Target: condensation domain-containing protein from Mycobacterium marinum; the sequence shown may be one domain of it: VVLHLDGPLDTEALRAALDDLITRHETLRTRFSTTSEGIGYQDILTPNQANLSWHVVDARGWTPQHLHTAIDEATNYHFDLAAEIPIRATILHTAPHQHVLVLLIHRIAADGWSLGPLARDLDTAYTARLHGHPPAWVPLPVHY
Parent sequence at the outset, a nanobody, with each chain numbered straight along the sequence shown: EVQLVESGGGLVQAGGSLRLSCVASGIDVEDSSLAWYRQPPGNERDWVATIVGELTIYADSVKGRFTVSRDNAKNTLYLQMNSLEPEDTATYYCWDHSDDIWGQGTLVTVSS

The two are predicted to dock like this:
Amino acid sequence: VVLHLDGPLDTEALRAALDDLITRHETLRTRFSTTSEGIGYQDILTPNQANLSWHVVDARGWTPQHLHTAIDEATNYHFDLAAEIPIRATILHTAPHQHVLVLLIHRIAADGWSLGPLARDLDTAYTARLHGHPPAWVPLPVHY
Amino acid sequence: EVQLVESGGGLVQAGGSLRLSCVASGIDVEDSSLAWYRQPPGNERDWVATIVGELTIYADSVKGRFTVSRDNAKNTLYLQMNSLEPEDTATYYCWDHSDDIWGQGTLVTVSS
């Protein structure tokens, strides 16, 4: 998803909020590995093992075409599901109070998943991190 | 009880402008994270924009045309829609993220 952010953005708070989201949602920190016999399995990482692919790009002064090309490349990234978690973030700083966030989540992690609860969780985490605290949210009732 | 009431929808020609209002009760819009969604005829609700603190966040499809703002004295969230296109035809909803509460919606029809 491509998001256009207007206003003062705390990039450290946003990074921390994405890490909080990964901590909360197991599917965002799951790798899909195979055995030597070719049988697939899920490898659910702990939050401490999960490393978000976080890319901050200074795009100030770029042409509209250069910006469009960079967004397309970030959107078309191909995950190696055995080696990385299925979420990647690219943030492009386009002007002092303007950013573009390309938040890429592989369909395998988003299957059957509602964007409403995710958006709420990210908003809750960002707000908490703006104030220097981890979010105080209700644990998810079940992981399979 | 938290309630959200949208208004300002109507019929407008392509290239026109409308301002939608979402009047809140039971919460303070100043302290809340609020969003605009829209549901085109026969389709699912699509996210349009969110306001959280001083940050506003827009979907790619509305960037540069739509602006979200608050009026804290009236406890109201606004959506200013400019350069409207027929594809913007939808029922527009205000959503309170914290309480998972939706308004009733206001219909916007953009004709060519």

No affinity has been measured for any sequence on this page: the structures and the binding outcomes alike were computed.

## Trial 1: positions 54, 57 and 100

Due to leucine in place of Glu54, valine in place of Ile57 and leucine in place of Asp100, the interaction was predicted to be severely undermined, and the parent sequence stayed as it was. In the parent, two of these residues sat in CDR2: Glu54 packed against the target's Pro8, and Ile57 against its Leu5. Asp100, in CDR3, packed on the target's Arg120 and formed a salt bridge with it. The model gave no reliable placement for the triple mutant, so its contacts could not be compared. Leucine carries no charge and could not have kept the salt bridge, which may have contributed, but the three mutations were never separated.

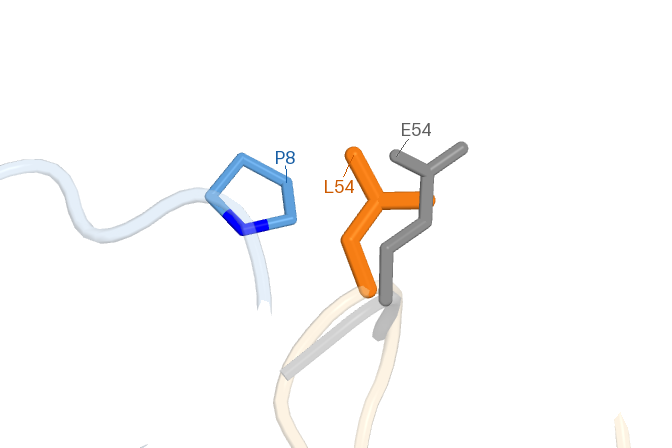
Leucine (orange) in place of Glu54 (gray), laid onto the earlier pose, with the target's Pro8 in blue. Dashes in these pictures mark polar contacts in a single prediction; some don't hold up in repeat predictions, and the text doesn't count them.

## Trial 2: position 52

Consider leucine in place of Val52, in CDR2: this mutation was predicted to improve binding, and it was carried forward into the parent sequence. Val52 had made only marginal contact with the target's Asp123 and Thr127. Leu52 packed against the target's Tyr126 instead. The likely reason is size: leucine is the larger hydrophobic side chain and offers more surface to an aromatic neighbor.

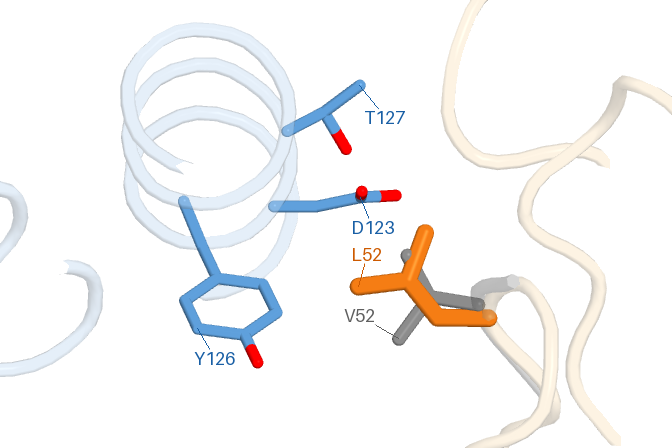
Leucine in place of Val52, with the target's Asp123, Tyr126 and Thr127.

## Trial 3: positions 52, 55 and 58

With isoleucine in place of Leu52, phenylalanine in place of Leu55 and isoleucine in place of Tyr58, the association of this binder with the target seemed, by prediction, to deteriorate sharply. The parent sequence was kept. All three positions lie in CDR2. Leu52 had packed on the target's Tyr126, Leu55 had packed on Leu5, Gly7 and Tyr126, and Tyr58 had paired with the target's His4, backbone to backbone. The mutant had no dependable pose, so the fate of these contacts is unknown. Phenylalanine is bulkier than leucine and may have been too large for position 55, though the other two changes could equally have mattered.

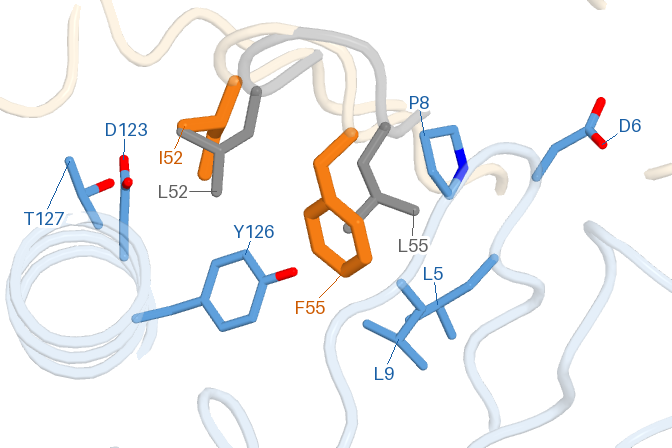
Isoleucine in place of Leu52 and phenylalanine in place of Leu55, laid onto the earlier pose, near target residues including Leu5, Pro8, Leu9 and Tyr126.

## Trial 4: positions 32, 54 and 59

With threonine in place of Ser32, aspartate in place of Glu54 and leucine in place of Ala59, binding was predicted to improve, and all three mutations entered the parent sequence. Residue 32, in CDR1, had no steady contact with the target before or after. In CDR2, Asp54 packed on the target's Pro8 just as Glu54 had. The clearest local change was at position 59, where alanine had only grazed Val2 and His4 while leucine packed on Leu115. Elsewhere, the binder's Tyr37 now packed on the target's Gly116, Glu44 formed a hydrogen bond to Ser114, and Asp60 paired with Val2 through the backbones. Leucine's larger hydrophobic surface probably helped at position 59, but the trial did not isolate it.

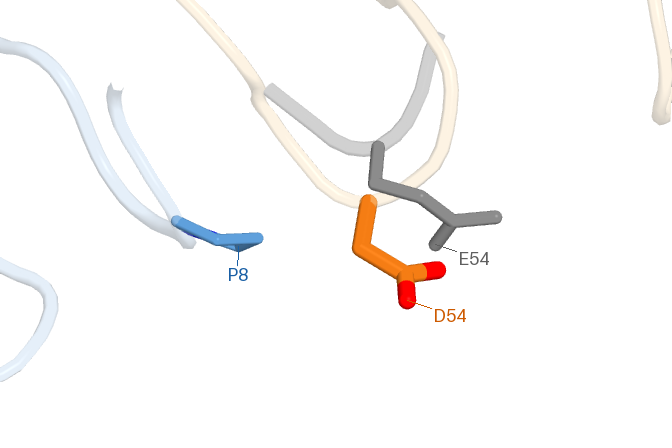
Aspartate in place of Glu54, beside the target's Pro8.

## Trial 5: positions 55 and 58

Due to methionine in place of Leu55 and asparagine in place of Tyr58, the interaction was predicted to be strongly undermined, so neither mutation was kept. Met55 still packed on the target's Tyr126 and picked up Leu9, but it lost Leu5 and Gly7. Asn58 kept the backbone pairing with His4 that Tyr58 had made. Two contacts away from the mutated positions also disappeared: the hydrogen bond from the binder's Glu44 to Ser114, and the salt bridge between its Lys63 and the target's Asp6. Methionine is hydrophobic too, so the loss may reflect its different shape, although asparagine's share is unknown.

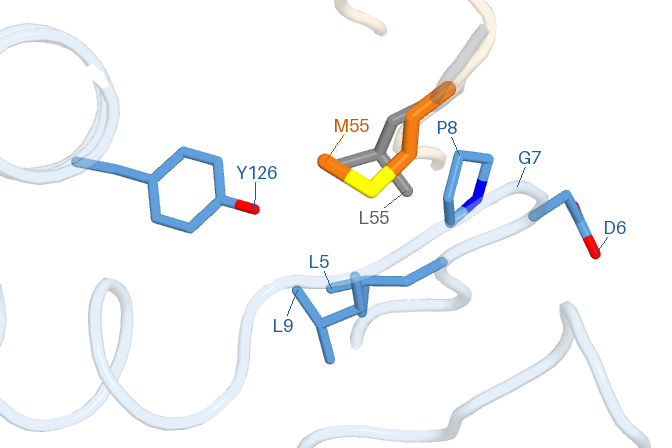
Methionine in place of Leu55, with target residues including Leu5, Gly7, Leu9 and Tyr126.

## Trial 6: position 58

Consider leucine in place of Tyr58, in CDR2: this mutation was predicted to leave binding about where it was, and the parent sequence was not changed. Tyr58 had paired with the target's His4 through the backbones, and Leu58 did the same. Since that contact does not use the side chain, it is reasonable to infer that the tyrosine ring contributed little here.

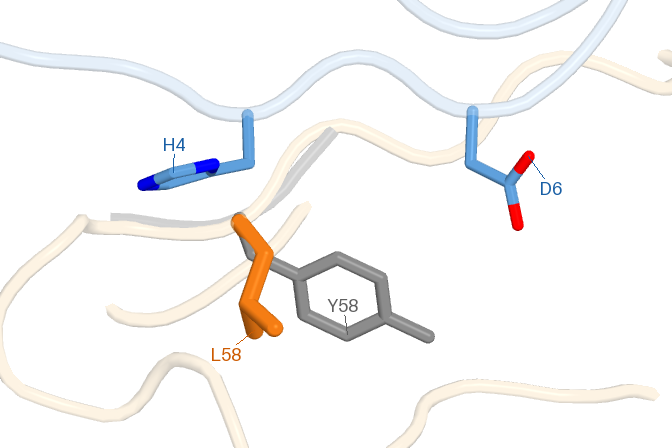
Leucine in place of Tyr58, with the target's His4 and Asp6.

## Trial 7: positions 55 and 58

With arginine in place of Leu55 and glutamine in place of Tyr58, the association of this binder with the target seemed, by prediction, to deteriorate greatly. The parent sequence went on unaltered. Leu55 had packed on the target's Leu5, Gly7 and Tyr126, while residue 58 had contributed its backbone pairing with His4. No pose of the mutant could be trusted, so the new contacts cannot be described. Arginine is long and positively charged, which probably suits this largely hydrophobic patch poorly, but the pair was tested only together.

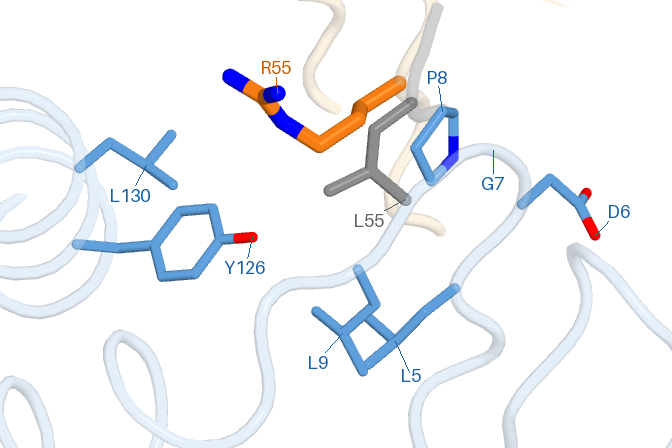
Arginine in place of Leu55, with target residues including Leu5, Gly7, Leu9 and Tyr126.

## Trial 8: positions 55, 58 and 97

With glycine in place of Leu55, aspartate in place of Tyr58 and alanine in place of His97, binding was predicted to weaken greatly, and the parent sequence was retained. Besides the CDR2 contacts of Leu55 and Tyr58, this trial altered His97 in CDR3. That histidine had packed on the target's Asp123, Thr124 and Thr127 and formed hydrogen bonds with Thr124, one of them to its backbone. The mutant's placement was too uncertain to read. Glycine has no side chain to pack, and alanine's cannot form hydrogen bonds, so contacts at both places were probably lost; their separate costs cannot be told from this trial.

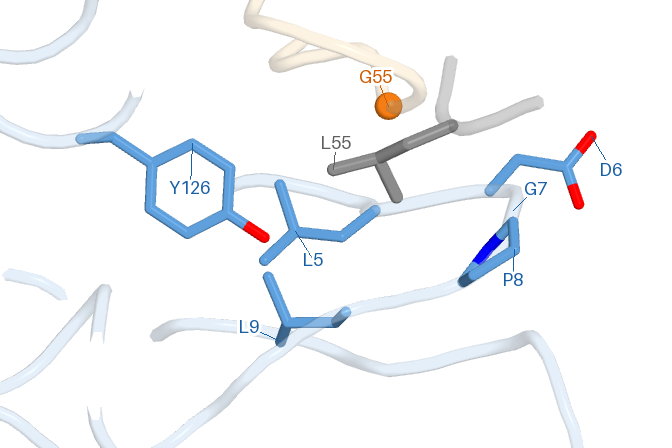
Glycine in place of Leu55, with target residues including Leu5, Gly7, Leu9 and Tyr126.

## Trial 9: position 55

Due to valine in place of Leu55, the interaction was predicted to be undermined, and the mutation was dropped. This time position 55 was changed alone. Leu55 had packed on the target's Leu5, Gly7 and Tyr126; Val55 packed only on Pro8. The hydrogen bond from the binder's His97 to the backbone of Thr124 was lost as well. Valine is hydrophobic but shorter, so it probably could not fill the space that leucine had occupied.

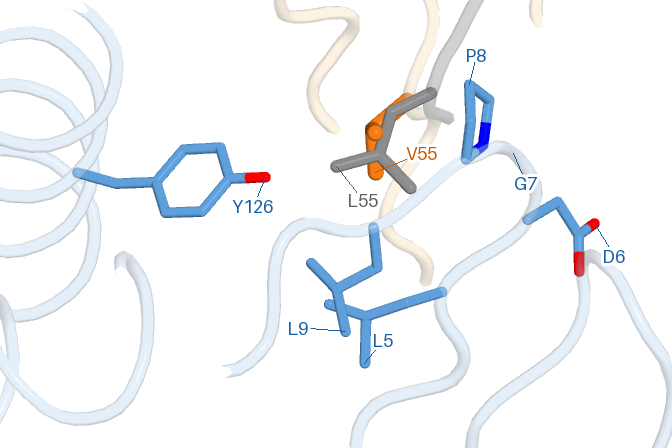
Valine in place of Leu55, with target residues including Leu5, Gly7, Pro8 and Tyr126.

## Trial 10: position 97

Consider tyrosine in place of His97, in CDR3: this mutation was predicted to worsen binding, and the parent sequence kept its histidine. His97 had packed on the target's Asp123, Thr124 and Thr127 and had hydrogen-bonded to Thr124. Tyr97 retained only a marginal contact with Asp123. Both side chains are aromatic and polar, so those properties were evidently not enough; tyrosine's greater size may have prevented the same fit.

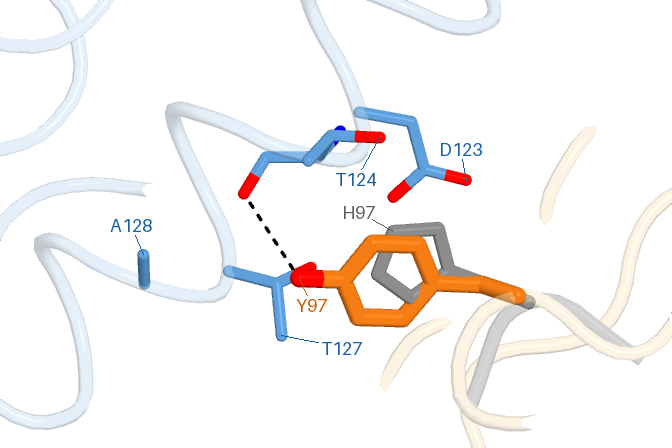
Tyrosine in place of His97, with the target's Asp123, Thr124, Thr127 and Ala128.

## Trial 11: positions 52 and 55

With tryptophan in place of Leu52 and serine in place of Leu55, the association of this binder with the target seemed, by prediction, to deteriorate badly, and the parent sequence stood. Trp52 actually gained contacts: it packed on the target's Tyr126, as Leu52 had, and also on Asp123, to which it formed a hydrogen bond. Ser55 packed only on Gly7 and made a hydrogen bond to the backbone of Pro8, giving up Leu5 and Tyr126. His97 also lost its hydrogen bond to the backbone of Thr124. Serine is small and polar, so the lost hydrophobic packing at position 55 may have outweighed the gains at 52, though the two were not tested apart.

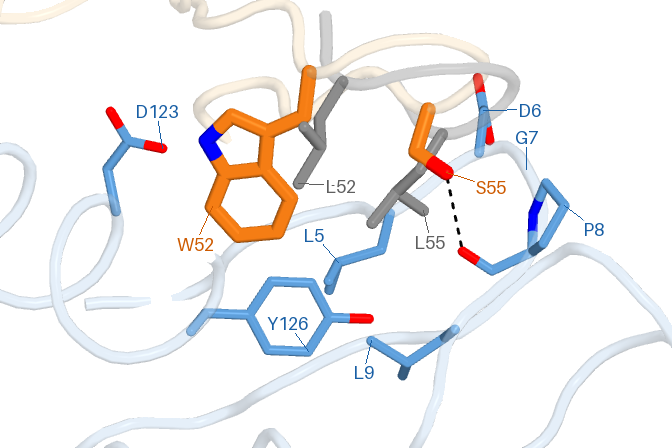
Tryptophan in place of Leu52 and serine in place of Leu55, with target residues including Leu5, Gly7, Asp123 and Tyr126.

## Trial 12: position 97

With isoleucine in place of His97, binding was predicted to weaken, and the mutation was not adopted. Ile97 still packed on the target's Asp123 and Thr127, but lost Thr124 altogether. The binder's Leu55 gained packing on Leu9, while Tyr37 lost Gly116 and Trp47 lost Leu115. Isoleucine's side chain cannot form hydrogen bonds, so it could not replace histidine's link to Thr124, a likely part of the loss.

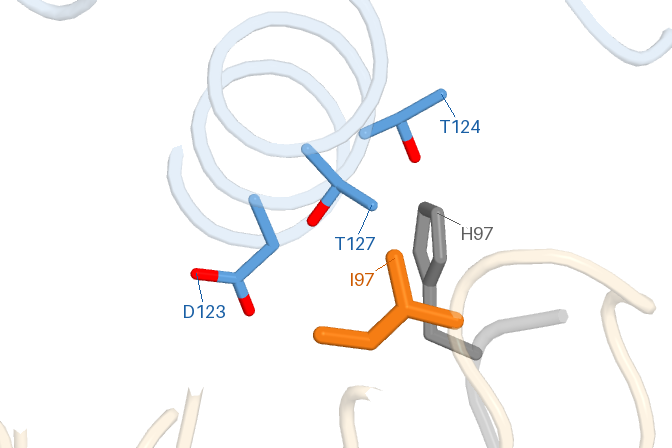
Isoleucine in place of His97, with the target's Asp123, Thr124 and Thr127.

## Trial 13: positions 29 and 34

Due to isoleucine in place of Val29 and methionine in place of Leu34, the interaction was predicted to be reinforced, and both mutations joined the parent sequence. Both residues belong to CDR1, and neither had a steady contact with the target before or after. Elsewhere, the binder's Trp102 began to pack on Arg120, while His97 lost its hydrogen bond to the backbone of Thr124. These mixed changes do not clearly explain the gain, and the trial does not show which mutation mattered.

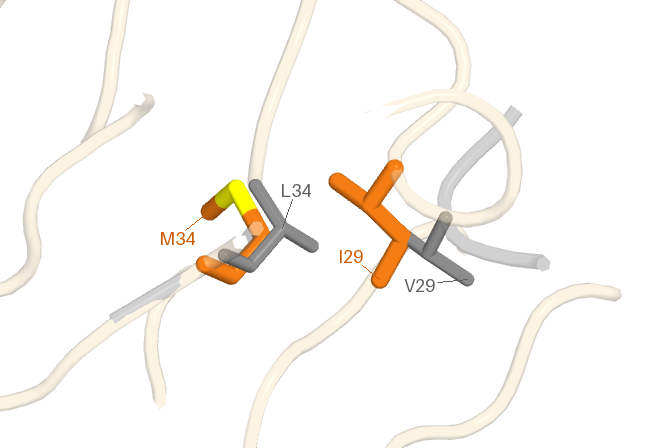
Isoleucine in place of Val29 and methionine in place of Leu34, with no target residue close enough to be drawn.

## Trial 14: positions 33, 55 and 58

Consider histidine in place of Ser33, glycine in place of Leu55 and asparagine in place of Tyr58: together they were predicted to worsen binding greatly, and none was kept. Ser33, in CDR1, had formed a hydrogen bond to the target's Asp123. Leu55 now packed on Leu9 as well as Leu5, Gly7 and Tyr126, and Tyr58 still paired with His4 through the backbones. The mutant's pose was not reliable enough to show what survived. Glycine would have removed the whole of leucine's packing side chain, a probable contributor, but the effect of histidine at position 33 remains unknown.

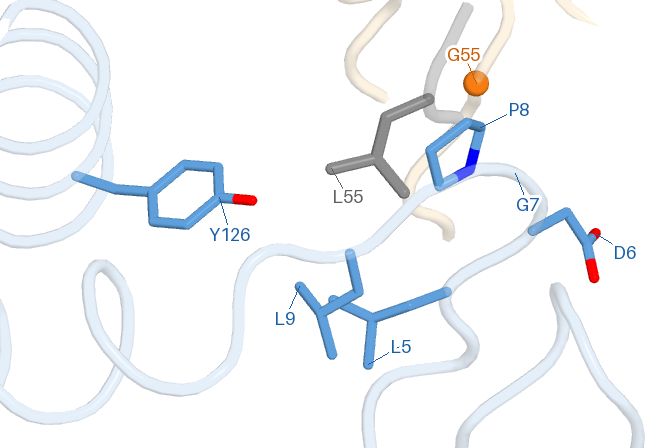
Glycine in place of Leu55, with target residues including Leu5, Gly7, Leu9 and Tyr126.

## Trial 15: position 55

With isoleucine in place of Leu55, the association of this binder with the target seemed, by prediction, to deteriorate, so leucine remained in the parent sequence. Ile55 packed on the target's Gly7, Pro8, Leu9 and Tyr126, but no longer on Leu5. Nearby in CDR2, Thr56 lost its side-chain hydrogen bond to the backbone of Asp6, and Ile57 lost its packing on Leu3. Isoleucine is as hydrophobic as leucine and equal in size, so the difference probably lies in its branched shape.

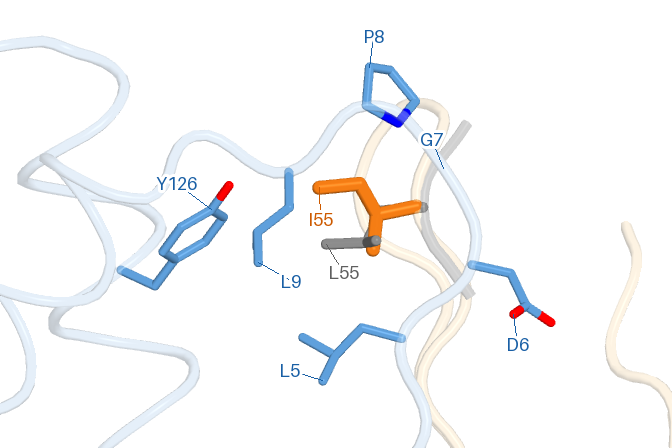
Isoleucine in place of Leu55, with target residues including Leu5, Pro8, Leu9 and Tyr126.

## Trial 16: position 31

With serine in place of Asp31, binding was predicted to hold about steady, and the parent sequence was left alone. This CDR1 residue had no steady contact with the target in either form. Removing its negative charge therefore had no visible consequence at the interface, which agrees with the outcome.

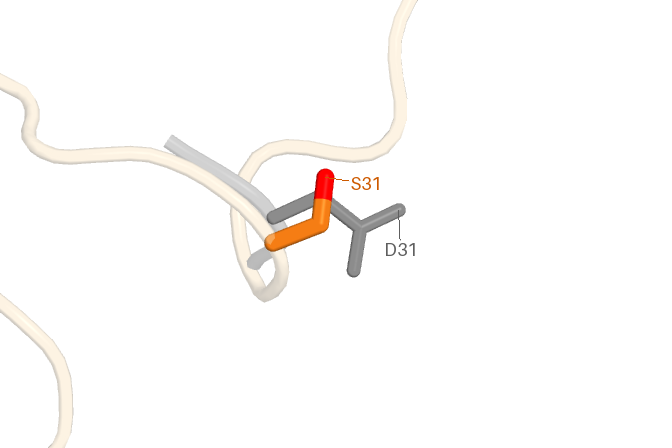
Serine in place of Asp31, with no target residue close enough to be drawn.

## Trial 17: positions 31 and 53

Due to serine in place of Asp31 and glutamine in place of Gly53, the interaction was predicted to be essentially undisturbed, and neither mutation was carried forward. Gly53 lies in CDR2, but like Asp31 it had no steady contact with the target. Gln53 found none either, so its longer, polar side chain apparently added nothing.

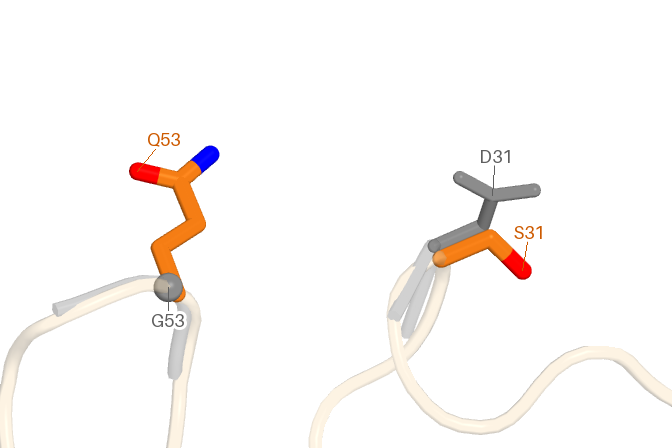
Serine in place of Asp31 and glutamine in place of Gly53, with no target residue close enough to be drawn.

## Trial 18: position 100

Consider glutamate in place of Asp100, in CDR3: this mutation was predicted to leave binding nearly unchanged, and the parent sequence retained aspartate. By this stage Asp100 made only slight contact with the target's Arg120, and Glu100 made no steady contact. Glutamate keeps the negative charge, and there was little contact left to lose, so a neutral result is unsurprising.

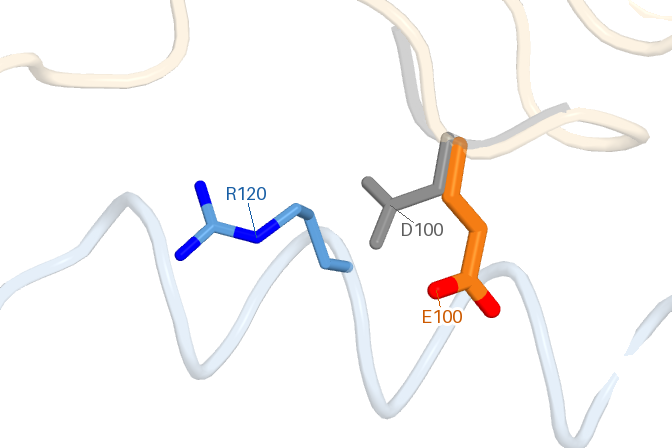
Glutamate in place of Asp100, with the target's Arg120.

## The final sequence

The best design was the parent sequence established in trial 13. It was predicted to bind far better than the starting sequence, with a confidently modelled interface: EVQLVESGGGLVQAGGSLRLSCVASGIDIEDTSMAWYRQPPGNERDWVATILGDLTIYLDSVKGRFTVSRDNAKNTLYLQMNSLEPEDTATYYCWDHSDDIWGQGTLVTVSS

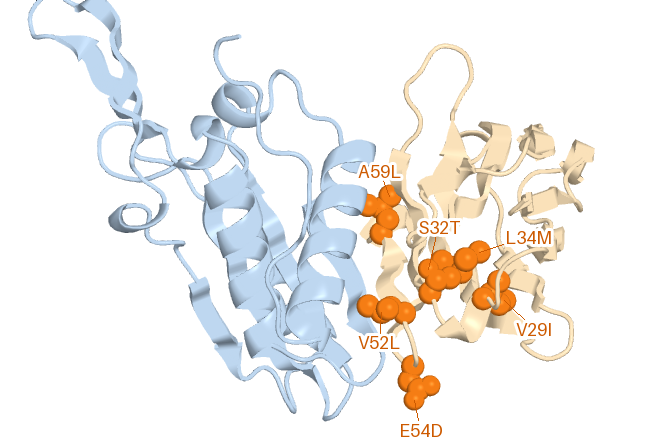
The whole final complex, with the target pale blue, the binder pale orange, and side chains that differ from the start shown as orange spheres.

## What this target wants from a binder

The predictions favor a hydrophobic CDR2 centered on leucine at position 55, set against the target's Leu5, Gly7, Leu9 and Tyr126. Valine and isoleucine each weakened predicted binding on their own, so hydrophobicity is not sufficient; shape seems to matter. Phenylalanine, methionine, arginine, glycine and serine appeared only in combinations that fared much worse, which argues for caution without proving each one harmful.

Position 52 favors leucine over valine, with packing on Tyr126. Isoleucine and tryptophan there were never tested alone. Leucine at position 59 can reach Leu115, and aspartate at 54 keeps the packing on Pro8, but their benefit was seen only together with Thr32.

In CDR3, position 97 favors histidine, which can both pack beside Asp123 and Thr127 and hydrogen-bond to Thr124. Tyrosine and isoleucine were each predicted to be worse.

The target's first strand is held largely through backbone pairing: Tyr58 with His4, Thr56 with Asp6, and Asp60 with Val2. Leucine at 58 was tolerated, so that side chain looks replaceable, at least by leucine. Ser33, facing Asp123, and Lys63, facing Asp6, are sensible to keep, though neither was tested alone.

Positions 31 and 53 tolerated the changes tried, and aspartate or glutamate served equally at 100. The gain from Ile29 and Met34 is a reminder that residues away from the interface can matter for reasons the contacts do not show.